# Fitting a minibinder to a DUF6314 protein

How can one small protein satisfy a surface where oily side chains lie among charges and backbone hydrogen-bonding groups? The oily parts favor burial, while polar groups need partners to replace the water they lose. A site built largely of strands on a DUF6314 domain-containing protein from Paracoccaceae poses this problem for a 68-residue minibinder.

Target sequence: MTRAITDFEGSWQISRSIDDRFGGQKAAFEGTATLIPCQDGSWKWEESGYLTLGEDAPIKATRIYYWRPAPPQIEVFFEDGRPFHSFDPSGADTAAHWCDPDDYRAQYEFKDWPQWQAIWRVKGPLKDYEMISRYTRA

Starting binder: RVVEIPVDENEELALLIPHQPPGTATVEIEPIRLDDDGRPIYRVHVSHPRGPAITLELNPEQLERLLR

In silico complex, binder last:
Amino acid sequence: MTRAITDFEGSWQISRSIDDRFGGQKAAFEGTATLIPCQDGSWKWEESGYLTLGEDAPIKATRIYYWRPAPPQIEVFFEDGRPFHSFDPSGADTAAHWCDPDDYRAQYEFKDWPQWQAIWRVKGPLKDYEMISRYTRA
Amino acid sequence: RVVEIPVDENEELALLIPHQPPGTATVEIEPIRLDDDGRPIYRVHVSHPRGPAITLELNPEQLERLLR
């Protein structure tokens, strides 16, 4: 099955877990994301919700990325427009990699579309964490 | 108020905004309202020249921990 950036348009519910193995703590995020096209051909991905560090009070958090179609991939950019990574939205699974200078590896899983997830594993001299984001239609 | 904090030495930052490369993050802080007890709530924008940004709403204790 071929999937493109337009298949991600709209609203998503996010459930995210972060296991920080270097610092020995865990965090969770619950919220929503939207992917909306912009006039310049990019698409704004905006996450909004609540981050919980261990048993602490929830923290309202908002994060923005920009996506651009670059078939057969989608390119992802930070809020300020600098490149982050790319991923192939087609098929059941795909991998992405970003290194600067720590090792960031993502595994995107689409086999249960429109439910999907991204698993990031990050390792460096002062980093060792896993972040799992699960998305469902809002 | 704008401060700069080192990413690699701040365990709180690693949980608040994952995927930060080594270096220095910029933290912009602005009080935006009072809570029910009259204490300030801050909008805190964390950015990095090579990494993601995040916007948080923190109470004074949460902000103190971030800046420690």
């Amino acid at each position: 099955m071929t999937r493109a950036i337009t298949d991600f348009e709209g609203s998503w519910q996010i459930s995210r877990s972060i296991d920080d193995r270097f610092g020995g703590q865990k965090a969770a995020f619950e919220g929503t994301a939207t992917l909306i096209p912009c006039q310049d051909g990019s698409w704004k991905w905006e996450e909004s919700g609540y981050l919980t560090l261990g048993e602490d009070a929830p923290i309202k958090a908002t994060r923005i990325y920009y996506w651009r179609p670059a078939p057969p991939q989608i390119e992802v950019f930070f809020e300020d427009g600098r490149p982050f990574h790319s991923f192939d939205p087609s098929g059941a699974d795909t991998a992405a990699h970003w290194c600067d200078p720590d090792d960031y590896r993502a595994q995107y899983e689409f086999k249960d579309w429109p439910q999907w997830q991204a698993i990031w594993r990050v390792k460096g001299p002062l980093k060792d964490y896993e972040m799992i984001s699960r998305y469902t239609r809002a | 108020r704008v401060v700069e904090i080192p990413v690699d030495e701040n365990e709180e930052l690693a949980l608040l905004i994952p995927h930060q490369p080594p270096g220095t993050a910029t933290v912009e802080i602005e009080p935006i309202r009072l809570d029910d007890d009259g204490r300030p709530i801050y909008r805190v924008h964390v950015s990095h020249p090579r990494g993601p940004a995040i916007t948080l709403e923190l109470n004074p204790e949460q902000l103190e921990r971030l800046l420690r």

All structures and outcomes here are computed rather than measured, with each effect judged by comparing how modelled interfaces score. Each design is made from the best one so far, the incumbent, and compared with it.

## I54K/L56K

What happens when two lysines enter the binder's fourth strand? I54K/L56K scores far below the incumbent. Binder Ile54 rests on target Ala61, and binder Leu56 on target Ile59 and Ala61, whereas the variant cannot be placed reliably. Burying charge there is probably costly, though neither substitution is tested alone.

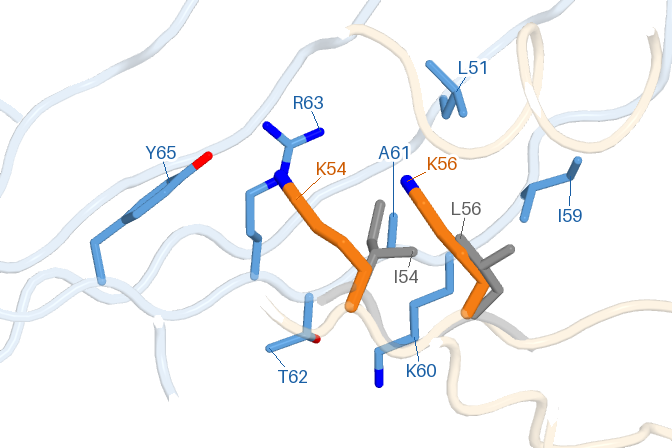
I54K/L56K is overlaid on the earlier pose near target Ile59 and Ala61, with old side chains gray, new ones orange and target residues blue. Only one of the repeated predictions is pictured each time, with dashes for its possible hydrogen bonds; a bond that most other predictions lack is treated as absent in the text.

## I54L

Can leucine stand in for its isomer in that strand? I54L scores below the incumbent. The side chain trades target Ala61 for target Arg63, and binder Gln62 loses its hydrogen bond to the backbone of target Ala57. Both isomers are hydrophobic, so the position of the branch likely matters.

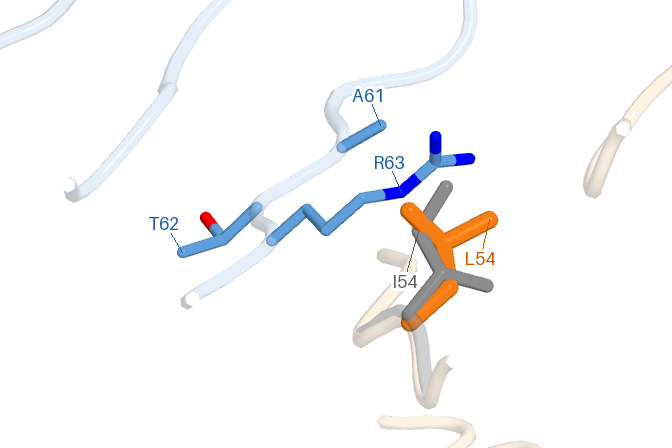
I54L is shown beside target Ala61, Thr62 and Arg63.

## R50K

What does exchanging one positive loop residue for another do? R50K scores about level with the incumbent and is not kept. Binder Arg50 only grazes target Phe78, Arg82 and Trp98. The lysine makes a backbone hydrogen bond to target Arg82, without evident benefit.

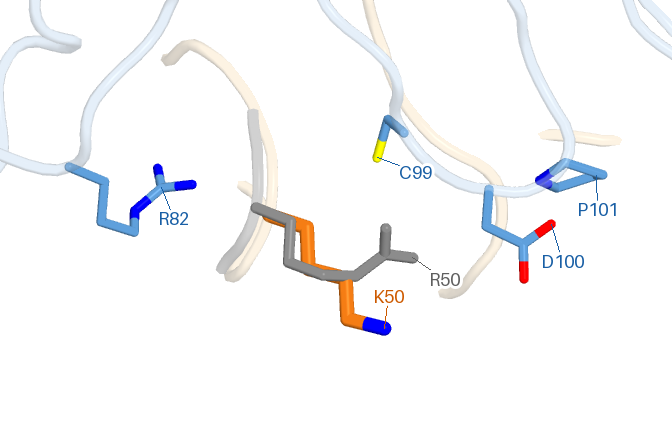
R50K appears with target Arg82, Asp100 and Pro101.

## P22S

How does serine fare in place of a loop proline? P22S scores above the incumbent and replaces it. Binder Pro22 leans on target Pro101, while serine merely brushes target Asp102 and Lys127. These contacts do not explain the gain, although a less constrained loop might settle more comfortably.

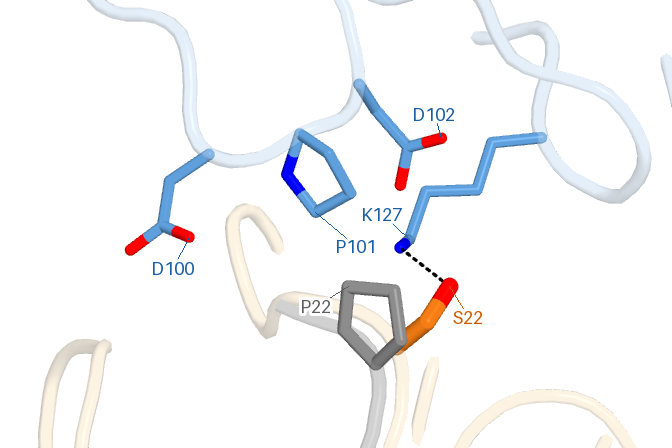
P22S is shown near target Pro101, Asp102 and Lys127.

## I54L with Ser22 present

How does leucine at binder position 54 do in this new background? I54L scores far below the incumbent. Isoleucine here touches both target Ala61 and Arg63, and leucine keeps only the arginine. Although binder Leu15 gains contact with target Asp20, isoleucine's shape again seems the better fit.

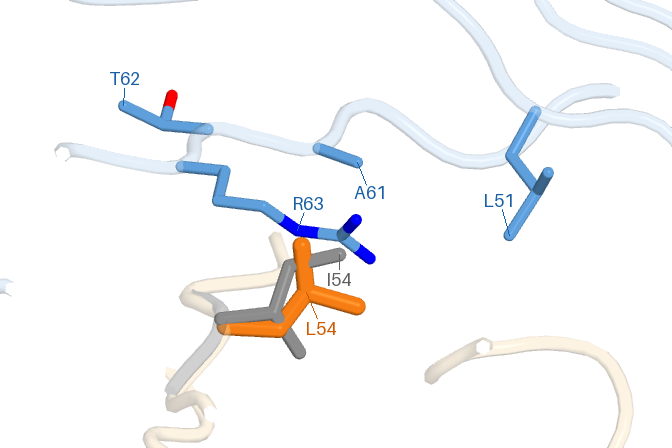
I54L appears among target Leu51, Ala61 and Arg63.

## L15Q

What if a leucine in the binder's first helix becomes glutamine? L15Q scores far below the incumbent. Binder Leu15 lies against target Gln25, Lys26, Ala27 and Leu53, while glutamine retains only target Gln25 and Leu53. A polar amide probably covers this partly nonpolar patch poorly.

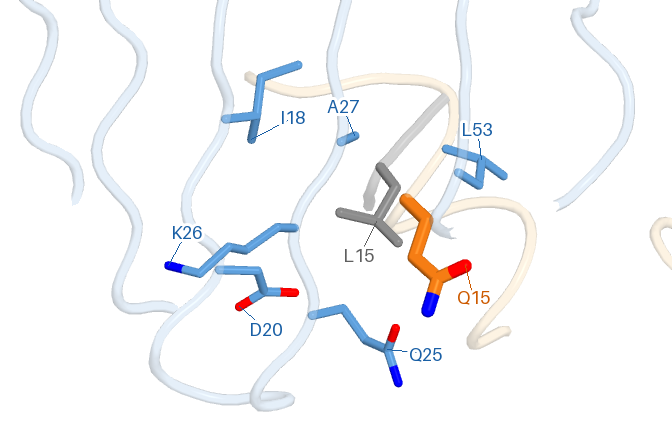
L15Q is shown with target Gln25, Lys26, Ala27 and Leu53.

## L15H

Does a ring suit the same position? L15H scores below the incumbent. Histidine touches target Gln25 and Leu53 and hydrogen-bonds to the former, but gives up target Lys26 and Ala27. The new bond may repay only part of the lost packing.

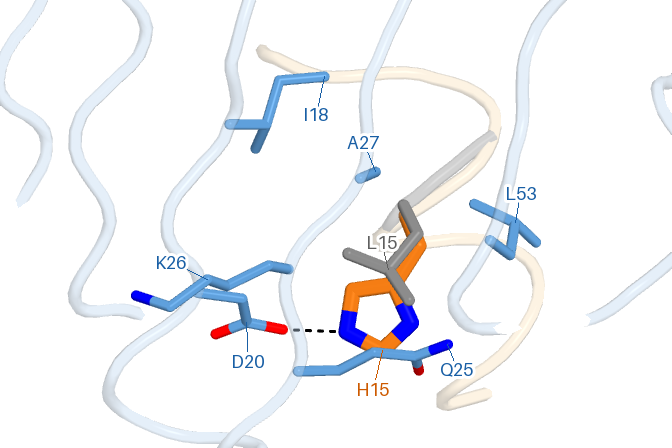
L15H appears beside target Gln25, Ala27 and Leu53.

## L56E/R65H

What follows from glutamate in the fourth strand and histidine in the second helix? L56E/R65H scores far below the incumbent. Beforehand, binder Leu56 covers target Ile59 and Ala61, and binder Arg65 forms a salt bridge with target Asp56. Afterward, no dependable arrangement emerges. A buried acid, a lost ion pair or both could be responsible.

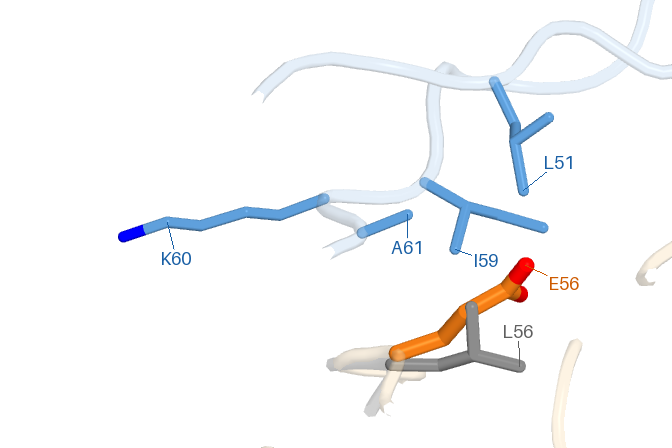
L56E is superimposed on the earlier pose near target Ile59, Lys60 and Ala61.

## H19N

Can asparagine do the work of a loop histidine? H19N scores below the incumbent. Binder His19 nestles among target Tyr104, Trp120, Tyr129 and Met131. Asparagine touches target Phe84, Tyr104 and Trp120 and keeps the backbone hydrogen bond to target Tyr129, but loses the side-chain one. The ring probably fills this aromatic pocket better. Binder Asp8 also approaches target Asp102, a possible source of repulsion.

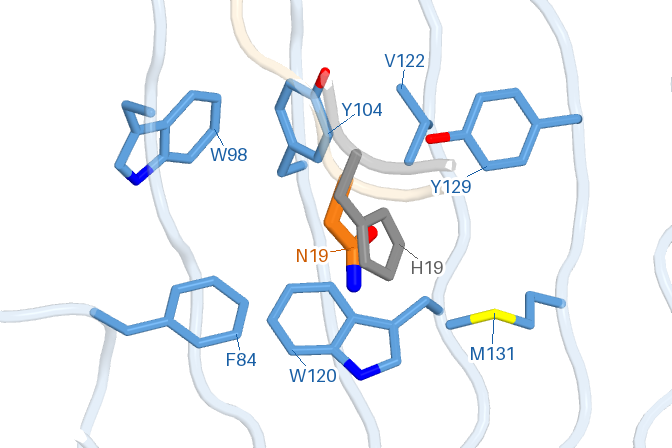
H19N is shown among target Phe84, Tyr104, Trp120, Tyr129 and Met131.

## L15D

How is an acid received at binder position 15? L15D scores far below the incumbent. Aspartate keeps leucine's contacts with target Gln25 and Leu53, loses target Lys26 and Ala27, and brings negative charge near target Asp20. Binder His19 also loses its packing and side-chain hydrogen bond with target Tyr129. Repulsion plausibly compounds the loss of nonpolar contact.

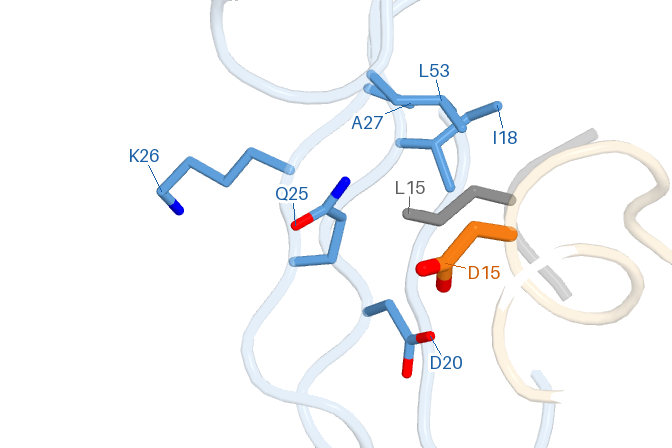
L15D appears with target Asp20, Gln25 and Leu53.

## A14M/H45R

What do methionine in the first helix and arginine in the third strand bring? A14M/H45R scores above the incumbent, and both substitutions are carried forward. Binder Ala14 scarcely reaches target Asp20, whereas methionine lies against target Asp20 and Tyr129. Binder His45 only skims target Glu79, whereas arginine forms a salt bridge with it. Binder Glu11 also settles against target Gly23 and Asp20, despite the latter's like charge. Longer reach may help at either substituted position, but this design cannot divide the credit.

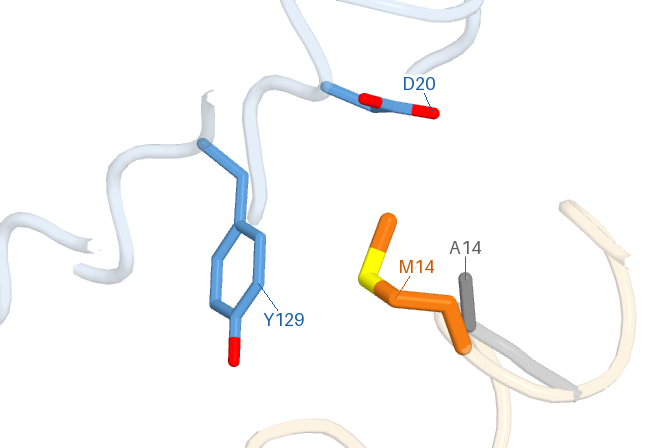
A14M is shown beside target Asp20 and Tyr129.

## L16V/I54T

What comes of valine in the first helix and threonine in the fourth strand? L16V/I54T scores far below the incumbent. Valine keeps leucine's contact with target Leu53 and adds target Leu51. Threonine exchanges isoleucine's packing against target Ala61 and Arg63 for a hydrogen bond to that arginine. Meanwhile, binder Glu11 and Met14 lose their packing against target Asp20, and binder Glu12 nears the like charge of target Asp56. Lost strand packing is a plausible cause, but the two effects are not separated.

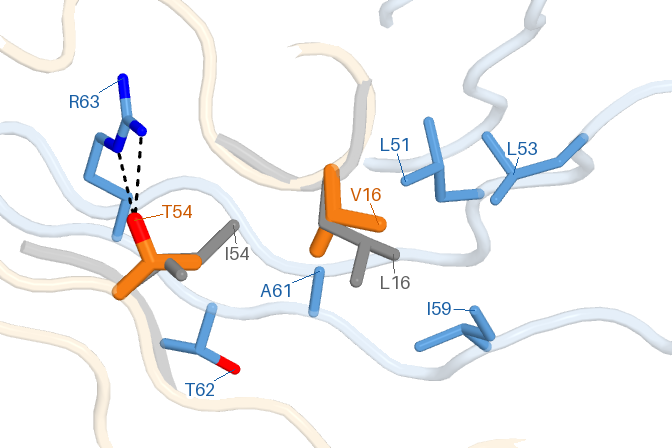
L16V/I54T appears with target Leu51, Leu53, Ala61 and Arg63.

## I17N

What happens when a loop isoleucine turns polar? I17N scores above the incumbent and takes its place. Binder Ile17 has no lasting contact with the target, while asparagine hydrogen-bonds to target Arg63. Its amide oxygen is a natural acceptor for arginine, and this bond apparently outweighs the lost contact between binder Pro18 and target Ile18.

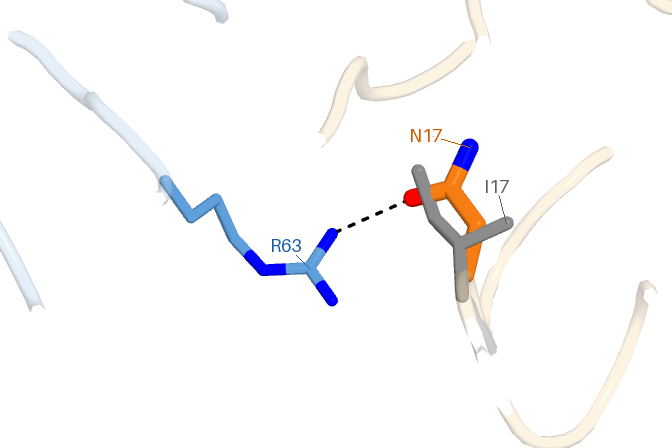
I17N is shown next to target Arg63.

## L15N

Does asparagine suit binder position 15? L15N scores below the incumbent. Leucine now touches target Ile18, Ala27 and Leu53. Asparagine leaves these to hydrogen-bond with target Asp20 and Gln25, while binder Glu11 loses hydrogen bonds to target Gly24 and Gln25. Polar bonds again seem an incomplete replacement for hydrophobic contact here.

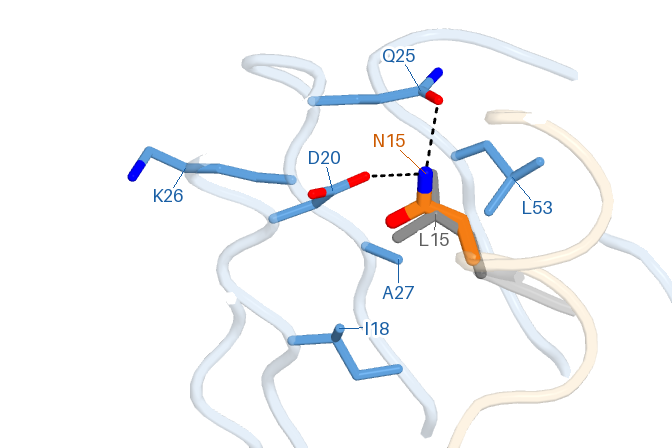
L15N appears among target Ile18, Asp20, Gln25, Ala27 and Leu53.

## R45D

What does reversing the charge in the third strand do? R45D scores below the incumbent. Binder Arg45 pairs with target Glu79, whereas aspartate finds no stable partner. Binder Pro18 regains target Ile18, but the result suggests that the salt bridge contributes in its own right.

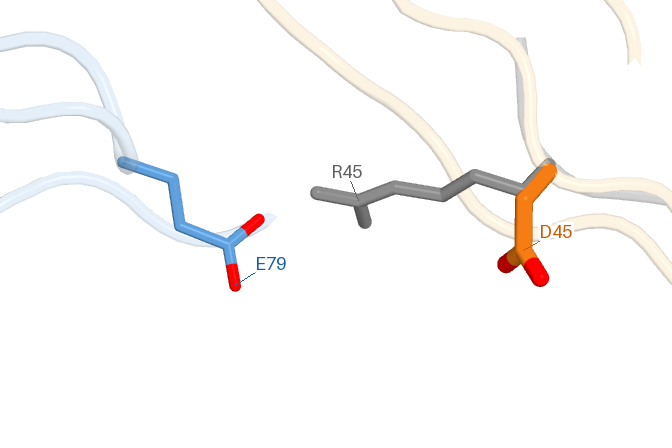
R45D is shown with target Glu79.

## G51P

How does proline fare at the start of the fourth strand? G51P scores far below the incumbent. Binder Gly51 makes a backbone hydrogen bond to target Arg82, which proline trades for contact with target Phe78. Binder Asp8 also loses target Leu126, and binder Glu11 its packing against target Asp20 and Gly23. The rigid ring may distort the backbone enough to shift distant contacts.

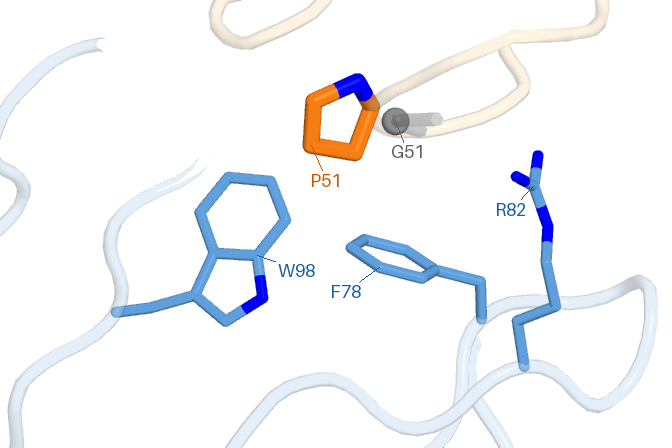
G51P appears near target Phe78, Arg82 and Trp98.

## L16Y

Is there room for an aromatic ring at binder position 16? L16Y scores about even with the incumbent, which stays. Leucine touches target Leu53 and makes a backbone hydrogen bond to target Arg63. Tyrosine spreads across target Leu51, Leu53 and Ile59 but lacks that bond, and binder Glu11 loses hydrogen bonds to target Gly24 and Gln25. Gains and losses may cancel.

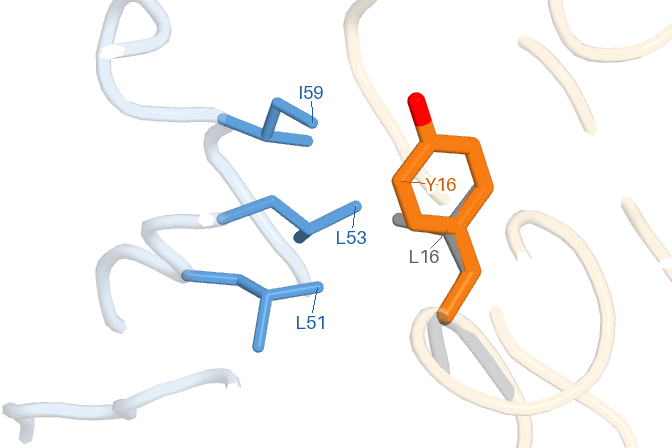
L16Y is shown against target Leu51, Leu53 and Ile59.

## What this target wants

The best design overall carries A14M/I17N/P22S/H45R and scores far above the start, with a confidently predicted interface.

Final binder: RVVEIPVDENEELMLLNPHQPSGTATVEIEPIRLDDDGRPIYRVRVSHPRGPAITLELNPEQLERLLR

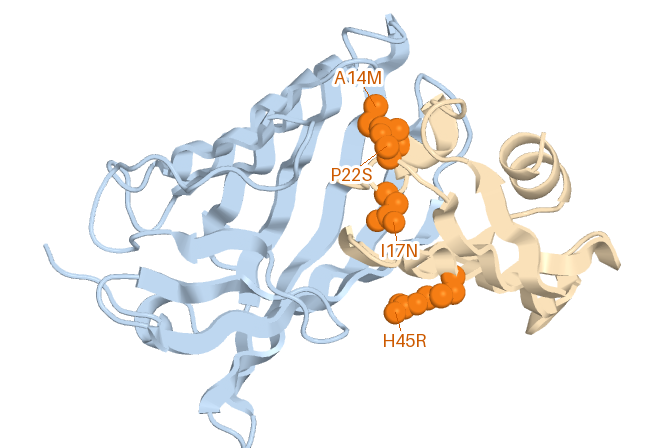
The final complex shows the target in pale blue and the binder in pale orange, with the A14M/I17N/P22S/H45R side chains as orange spheres.

The predictions favor a binder strand whose Thr55 and Glu57 pair, backbone to backbone, with target Thr62 and Lys60. Alongside them, they favor hydrophobic binder Ile54 and Leu56 over target Ile59, Ala61 and Arg63, with isoleucine preferred even to leucine at binder position 54. Binder position 15 does best with leucine on the nonpolar patch around target Ala27 and Leu53, and binder position 19 with histidine in the aromatic pocket.

Around this core, the models favor polar groups with definite partners: binder Asn17 for target Arg63, and binder Arg45 for target Glu79. Serine is preferred to proline at binder position 22, while binder Met14 adds contact whose separate value is untested. The binder tolerates lysine at 50 and tyrosine at 16 without gain.

The predictions argue against charge on the fourth strand's hydrophobic face, polar residues at binder position 15, acids facing target Asp20 from that position or target Glu79 from position 45, and proline in place of binder Gly51.